Engineer: The target is a STAS domain-containing protein from Micromonospora.

Target sequence: MAQVSGAHFVITLLISPRRPSALIRLAGEIDMEADPALSGVVERLSIIAPTEVVVDLADVTFASSALPSFLARAHIALAADSALVVCRPGGSILRLLRITNMEELVTLRPDLPVAEDWTPSSAASLIAPSSAPTAPGSTSPC

Starting minibinder: SLEEEYESLLSALKNFGSYSNSELFNVGVQAAKLFQKNKDESRGYRREFKEEAKKQKEEVEKSDEDDEEKKDKLLAFEFVLDLL

Predicted starting complex, target first:
Amino acid sequence: MAQVSGAHFVITLLISPRRPSALIRLAGEIDMEADPALSGVVERLSIIAPTEVVVDLADVTFASSALPSFLARAHIALAADSALVVCRPGGSILRLLRITNMEELVTLRPDLPVAEDWTPSSAASLIAPSSAPTAPGSTSPC
Amino acid sequence: SLEEEYESLLSALKNFGSYSNSELFNVGVQAAKLFQKNKDESRGYRREFKEEAKKQKEEVEKSDEDDEEKKDKLLAFEFVLDLL
């Protein structure tokens, strides 16, 4: 689990131990001040190479073009057959995502998938141990 | 070719008035994909594309269009600039 925060935002990255998937939780105001942190997440996604990424927006209170830009960069960084799912956008955030054509790049959902798949105790990497942020006590087979 | 694909995208960016805002978002995504695939060869193209997007954004900011129409166009150029 990795977390980056600024004055008005928090970004959390969780890795599933059971499948090659990642959960990204965004909170607060997602604007240009968040862009360095969002770029760091994209870089980590390129390294982890998950086949499923869930982005949870339930706690996002405001977003600029930085949010749809991050989603587009994540889409570009992931393999073509990977799933990028965006969950729980508020009304204004959903409107932003539709205006920016994000439905062409991501799957929008009103609810998270079953939460038990994203707990820190179940976060393990299908890649080499300790080279990626994973929950303690979990390792992928090598 | 890289040059032909780039020139098509740059032309689309320069003529944004002929495209819907939806098409401009797609042009940005296609440009980002082109530059990612050709990192070393496209560094100058990427810089030029960003400069053109900044120019177009400034022109929209100064236009007499309704605030609603300005908002959508500005969002598109901000998206392109943030993406690249």

All structures here are modeled, and every effect on binding is a prediction, not a measurement.

What does A32I/F79I do to the binder?

Analyst: Predicted binding is weaker. F79, in helix 4, lies against target P68, S69, A72 and M102. Isoleucine picks up target S65 but loses A72 and M102, perhaps because it lacks the ring's reach. Position 32 only grazes target I76 either way. Helix 2 gains a few contacts, but binder D82 and L83 lose hydrogen bonds to target S65 and S69. The starting design remains the incumbent.

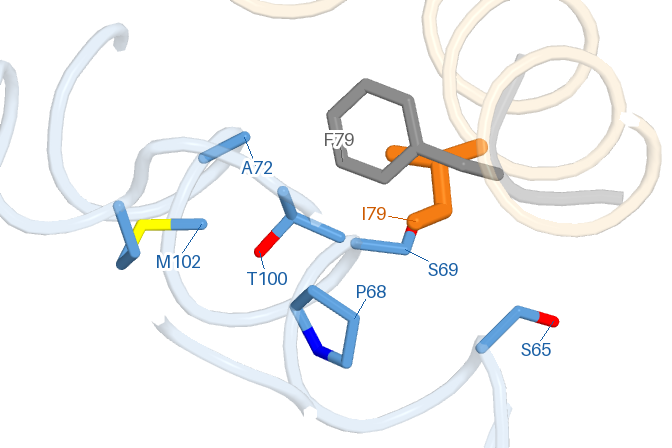
F79I beside target S65, P68, S69, A72, T100 and M102, with the old side chain gray, the new one orange and target residues blue. Each close-up shows one of several predicted models, with close polar atoms joined by dashes; the description keeps to bonds found in a majority of the models.

Engineer: What about E4R, in helix 1?

Analyst: Predicted binding is essentially unchanged. Neither glutamate nor arginine keeps in touch with the target, which probably explains why reversing the charge matters so little. The edit is not kept.

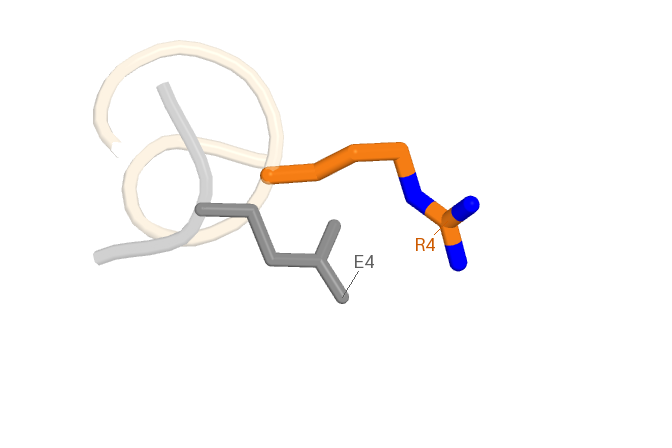
E4R, with no target residue near enough to draw.

Engineer: And N21V/Q56N?

Analyst: This mutant scores above the incumbent and replaces it. In helix 2, N21 has no lasting partner, whereas valine brushes target I99, a reasonable pairing of nonpolar side chains. Position 56, in helix 3, makes no persistent contact before or after. So light a touch is a thin explanation, and neither edit can take sole credit.

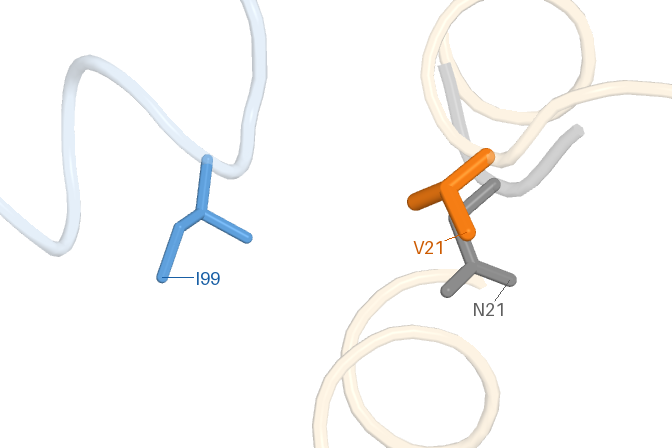
N21V next to target I99.

Engineer: How does S22H/F25Q fare, with both edits in helix 2?

Analyst: Predicted binding is much weaker, and the mutant is dropped. In the incumbent, S22 hydrogen-bonds to target N101 and F25 rests against target I99 and T100. A polar amide may be a poor substitute for that ring, and histidine may not reproduce serine's bond. The mutant has no reliable placement, so its own contacts are unknown.

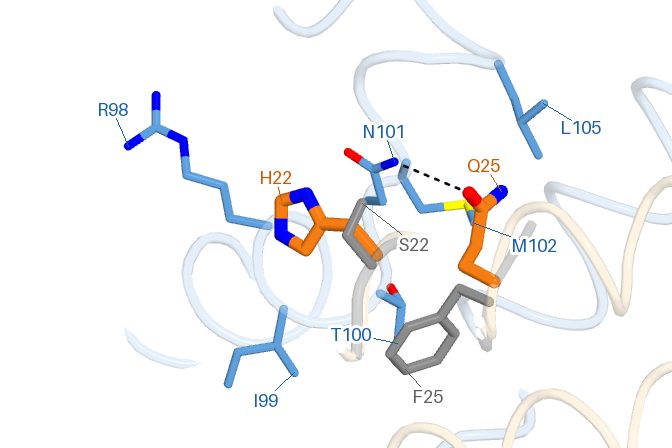
S22H and F25Q near target R98, I99, T100, N101, M102 and L105.

Engineer: What comes of K33L/E68D/D72G/F79M?

Analyst: The predicted effect is strongly negative, with no trustworthy binding arrangement, so the incumbent stays. The edits remove the lysine lying against target I76, shorten the acids that skim target R95 and I99, and replace the ring at 79. Losing that ring is a plausible cause, but glycine could also loosen helix 4.

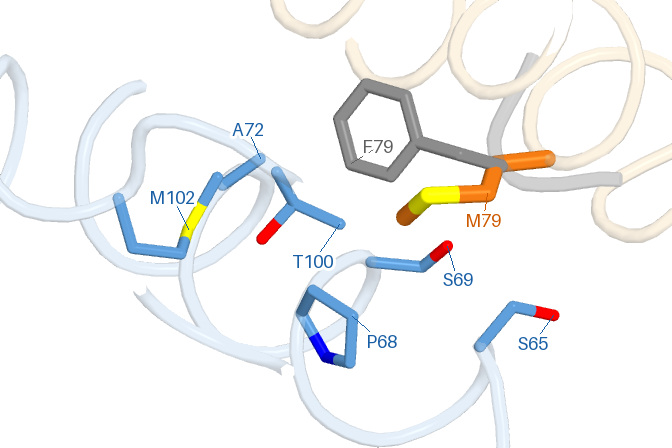
F79M among target S65, P68, S69, A72, T100 and M102.

Engineer: What does Q36H do on its own?

Analyst: Predicted binding is stronger, making this the incumbent. Glutamine and histidine both sit against target I76 from helix 2. With the partner unchanged, my inference is that a flat, less flexible ring fits the isoleucine more snugly.

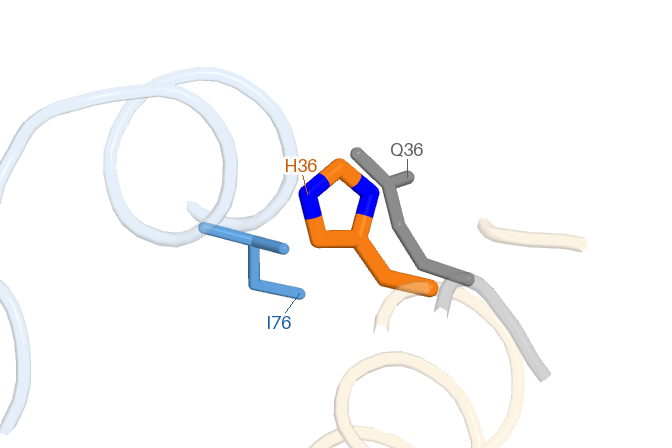
Q36H beside target I76.

Engineer: And D72Y/L75M, in helix 4?

Analyst: It scores above the incumbent, and both edits carry forward. Aspartate only skims target I99, while tyrosine settles against it, plausibly a better match for a hydrocarbon side chain. Methionine keeps leucine's contacts with target S65 and L96 but gives up T100. Elsewhere, binder K33 gains a hydrogen bond to target H75, and binder F25 loses target I99. The two edits' shares cannot be separated.

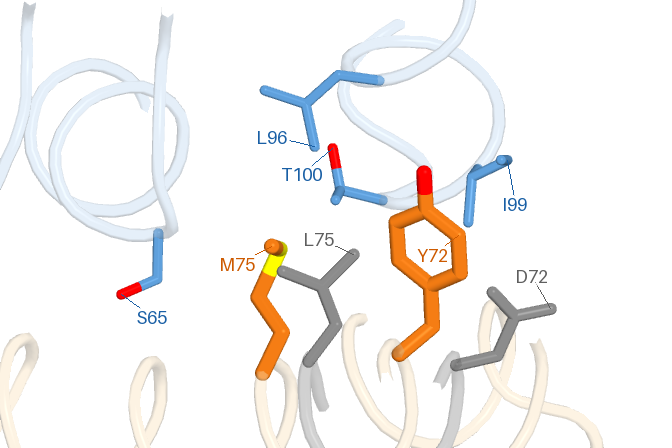
D72Y and L75M with target S65, L96, I99 and T100.

Engineer: What happens with F25N/E68Y/M75T/D82L?

Analyst: This one falls far below the incumbent in predicted binding and is set aside. F25 and M75, which cover target T100, S65 and L96, become small and polar. E68 can no longer form its salt bridge with target R95, nor D82 its side-chain hydrogen bond to target S65. Removing D82's charge near target D35 might help, but evidently does not rescue the combination, which has no dependable docking position.

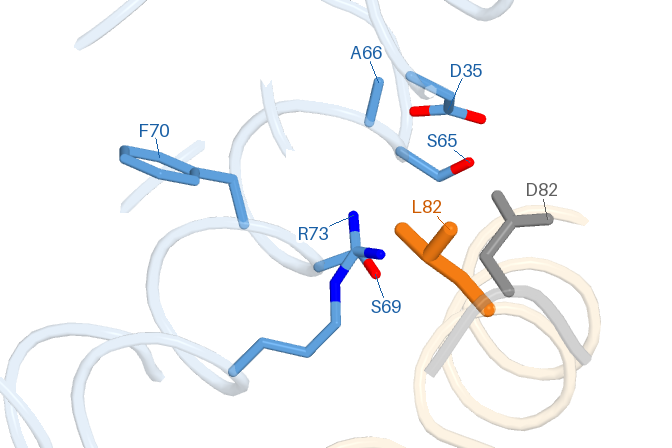
D82L, overlaid on the earlier design's pose, with target D35, S65, A66, S69, F70 and R73.

Engineer: What about F25M/A32R/E68K/M75A?

Analyst: Predicted binding is far weaker, so nothing is kept. The complex is too uncertain for new contacts to be read. Lysine at 68 would put a positive charge where glutamate pairs with target R95, and alanine at 75 would leave target S65 and L96 less covered. The ring by target T100 also goes, and a bulky charge arrives near target I76. Any of these could contribute.

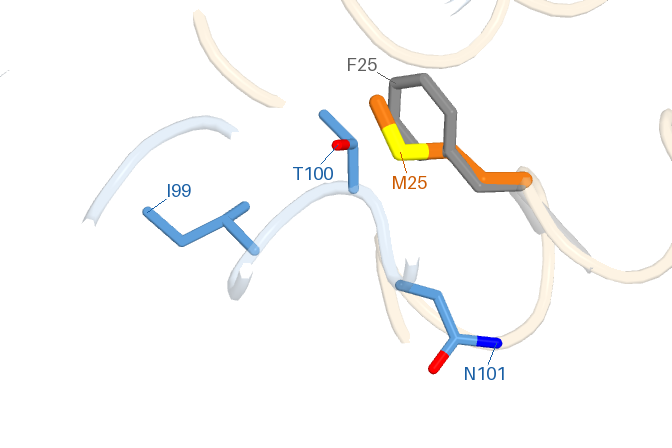
F25M, overlaid on the earlier design's pose, with target I99, T100 and N101.

Engineer: How does H36F/E68L compare?

Analyst: It scores well below the incumbent and is discarded. Phenylalanine keeps a ring where H36 meets target I76, though a larger one without polar atoms, and leucine cannot form the salt bridge to target R95. The lost charge pair is a natural suspect, but no convincing complex emerges to confirm it.

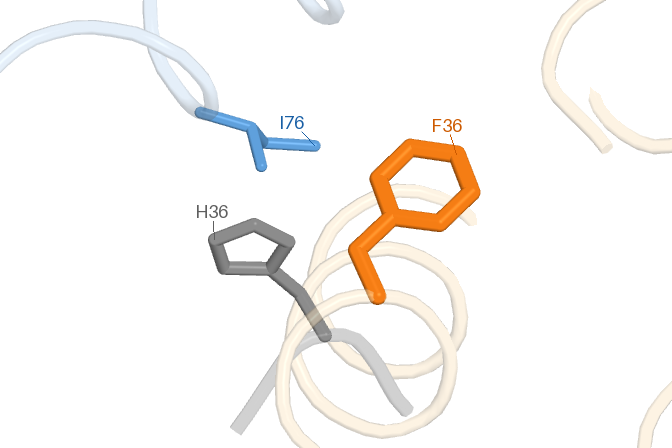
H36F beside target I76.

Engineer: And F16Y/S18G/S22K/L83V?

Analyst: The predicted effect is positive, and this becomes the incumbent. Loop positions 16 and 18 have no sustained target contact in either form. At 22, serine's hydrogen bond to target N101 gives way to lysine lying against that residue. At the end of helix 4, leucine presses on target A72 and R73, while valine just brushes them and S69. Binder D82 gains a hydrogen bond to target S69. The smaller valine may let the helix settle differently, but no edit is isolated.

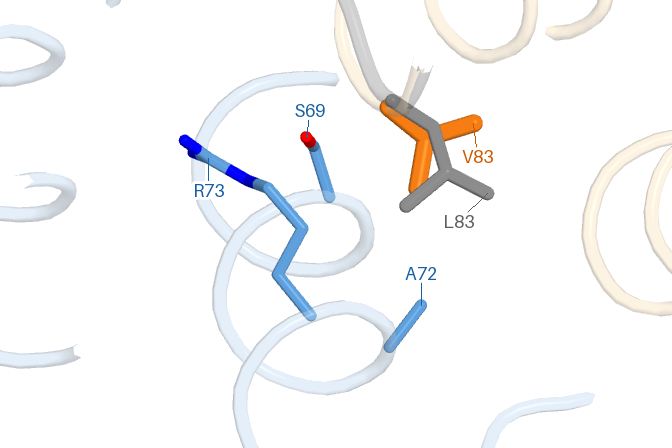
L83V near target S69, A72 and R73.

Engineer: What does F25Y/M75L do?

Analyst: Predicted binding is much weaker, and the incumbent holds. Tyrosine still meets target T100, but leucine retains only target S65, losing L96, and binder E68 loses its salt bridge to target R95. Methionine's longer, unbranched chain may suit this version of the interface, although the added hydroxyl at 25 could also be costly.

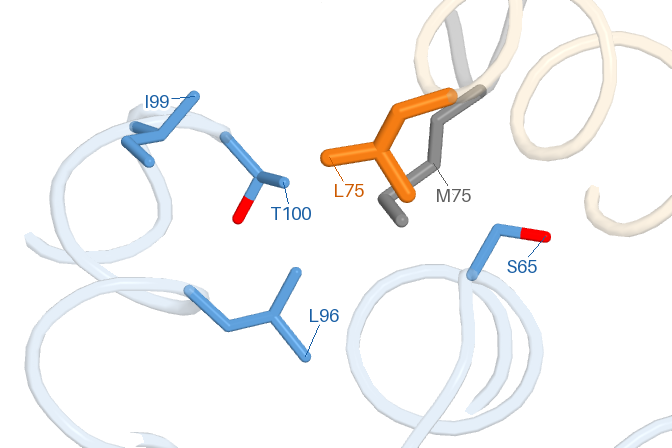
M75L with target S65, L96, I99 and T100.

Engineer: What about A32G alone?

Analyst: The mutant scores below the incumbent, so alanine stays. Both residues only graze target I76, and binder K22 and K33 even add contacts with target I99 and H75. The contacts don't explain the decline; glycine's flexibility may destabilize helix 2.

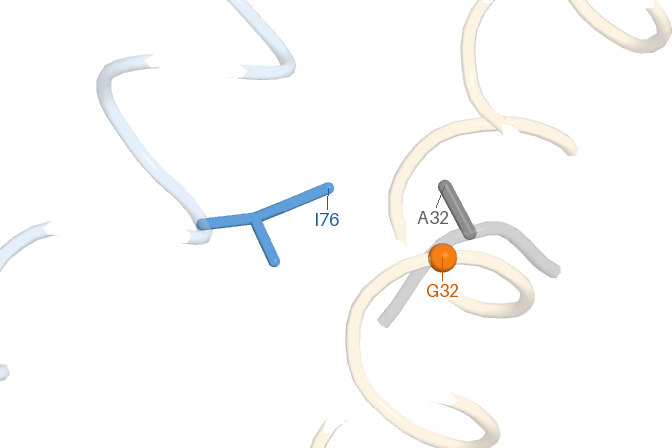
A32G next to target I76.

Engineer: And F25I?

Analyst: Its predicted effect is negative, and F25 is retained. Isoleucine still touches target T100, but binder M75 trades target S65 and L96 for T100, and binder E68's salt bridge disappears. That comes despite new contacts from binder K22 to target I99 and from D82's backbone to target S69. I infer that phenylalanine's shape helps seat the neighboring helix too.

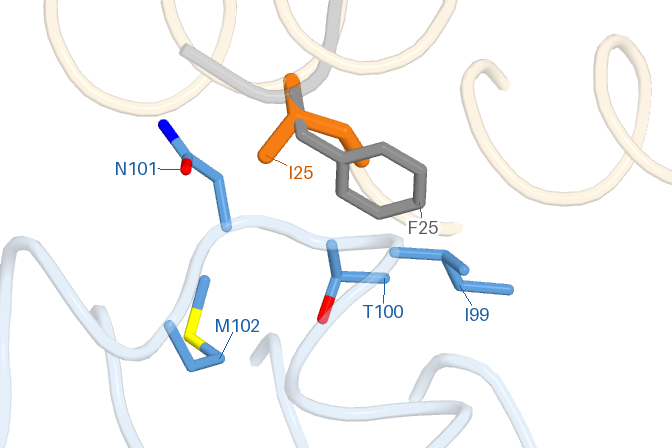
F25I near target I99, T100, N101 and M102.

Engineer: How does F79W fare?

Analyst: Predicted binding is far weaker, so F79 remains. Phenylalanine fits among target P68, S69, A72 and M102, whereas the tryptophan mutant cannot be placed with confidence. The double ring may be too large. The isoleucine and methionine mutants, though they carry other edits, also fit the idea of a site selective for shape.

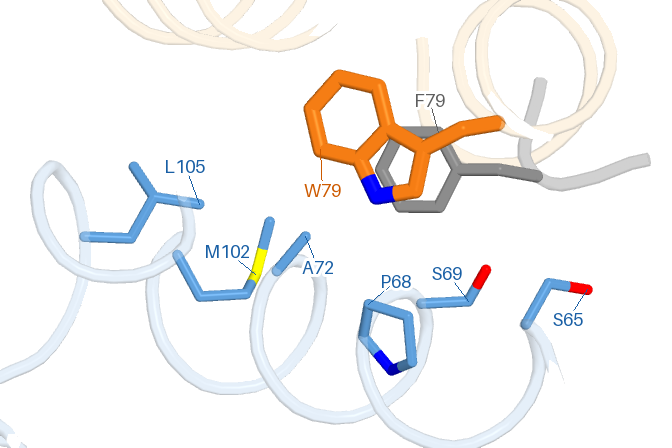
F79W with target S65, P68, S69, A72, M102 and L105.

Engineer: What comes of E68W/D82A?

Analyst: It scores below the incumbent and is not adopted. Tryptophan exchanges the salt bridge with target R95 for a glancing contact with target I99. Alanine loses aspartate's hydrogen bond to target S69 and its contact with M32, only skimming S69 and R73. These losses seem to outweigh any relief from repulsion by target D35.

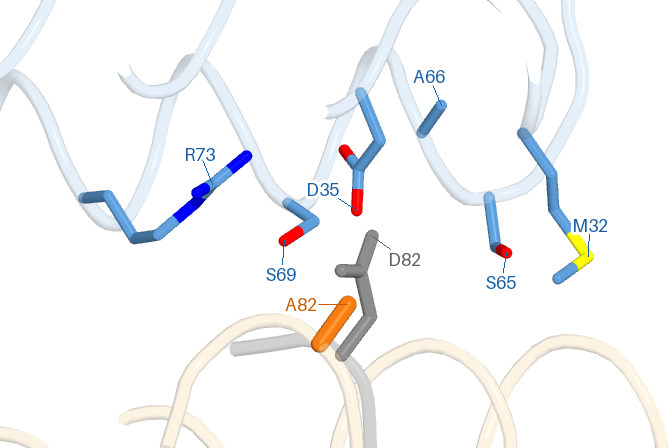
D82A with target M32, D35, S65, A66, S69 and R73.

Engineer: And A32S/K33T?

Analyst: The predicted effect is strongly negative, leaving the incumbent in place. Lysine both lies along target I76 and hydrogen-bonds to target H75. Threonine, probably too short for either job, loses the bond and hardly reaches I76. Serine grazes I76 as alanine does, and both new residues favor helices less. Added contacts from binder K22 and V83 do not compensate.

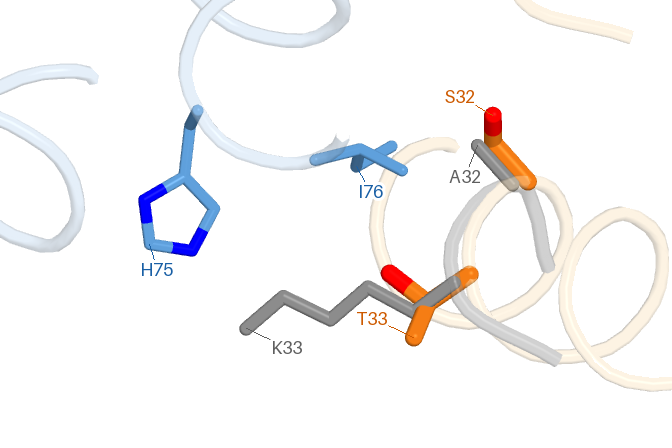
A32S and K33T near target H75 and I76.

Engineer: What about E68A/Y72K?

Analyst: Predicted binding is much weaker, and neither edit is kept. Both helix 4 positions disengage: the salt bridge to target R95 goes, as does the ring's contact with target I99. Binder D82 now bonds to target S69 through its backbone instead. Losing two neighboring anchors plausibly loosens this end of the helix.

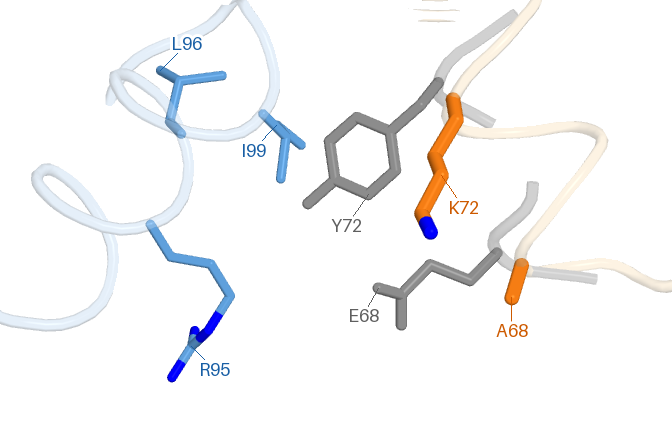
E68A and Y72K with target R95, L96 and I99.

Engineer: How does K22Y/F25Y compare?

Analyst: It scores far below the incumbent and is dropped. K22 lies against target N101 and F25 against target T100, but the mutant has no credible bound arrangement. Two tyrosines might crowd this stretch. Both mutants containing F25Y fare badly, which casts suspicion on the hydroxyl without isolating it.

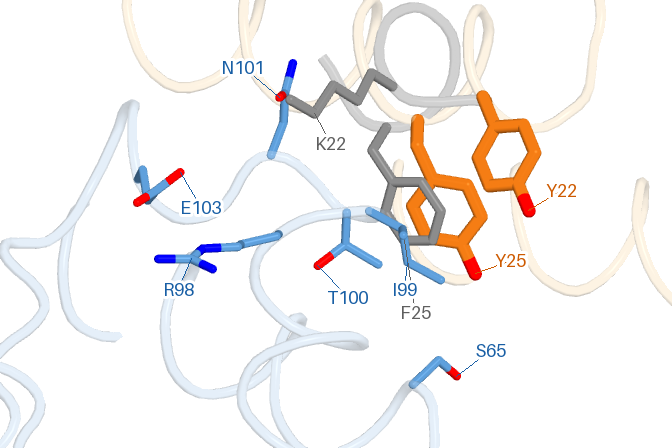
K22Y and F25Y with target S65, R98, I99, T100, N101 and E103.

Engineer: Which design is best overall?

Analyst: The one carrying F16Y/S18G/N21V/S22K/Q36H/Q56N/D72Y/L75M/L83V. Its predicted binding is much stronger than the starting design's, and its interface is modeled with confidence.

Final sequence: SLEEEYESLLSALKNYGGYSVKELFNVGVQAAKLFHKNKDESRGYRREFKEEAKKNKEEVEKSDEDDEEKKYKLMAFEFVLDVL

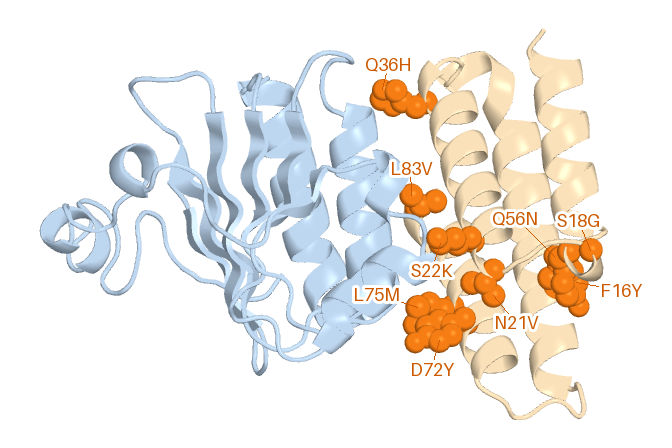
The final complex, with the target pale blue, the binder pale orange and side chains that differ from the start as orange spheres.

Engineer: What does this target want from a binder?

Analyst: The predictions favor closely fitted nonpolar side chains on two helices, supported by a few polar links. On helix 4, that means phenylalanine at 79 against target P68, S69, A72 and M102, methionine at 75 against target S65 and L96, and tyrosine at 72 on target I99. Acids flank them, with E68 pairing with target R95 and D82 bonding to target S69. Those four positions around F79 change only alongside other edits, so their individual worth is less certain.

On helix 2, the predictions favor phenylalanine at 25 by target T100, alanine at 32, a long lysine at 33 reaching target H75 and I76, and histidine at 36 against I76. K22 and V29 add contacts with target N101 and L105. They argue against tryptophan at 79, isoleucine at 25, glycine at 32, and combinations that give up the R95 salt bridge or shorten the side chain at 33 or 75.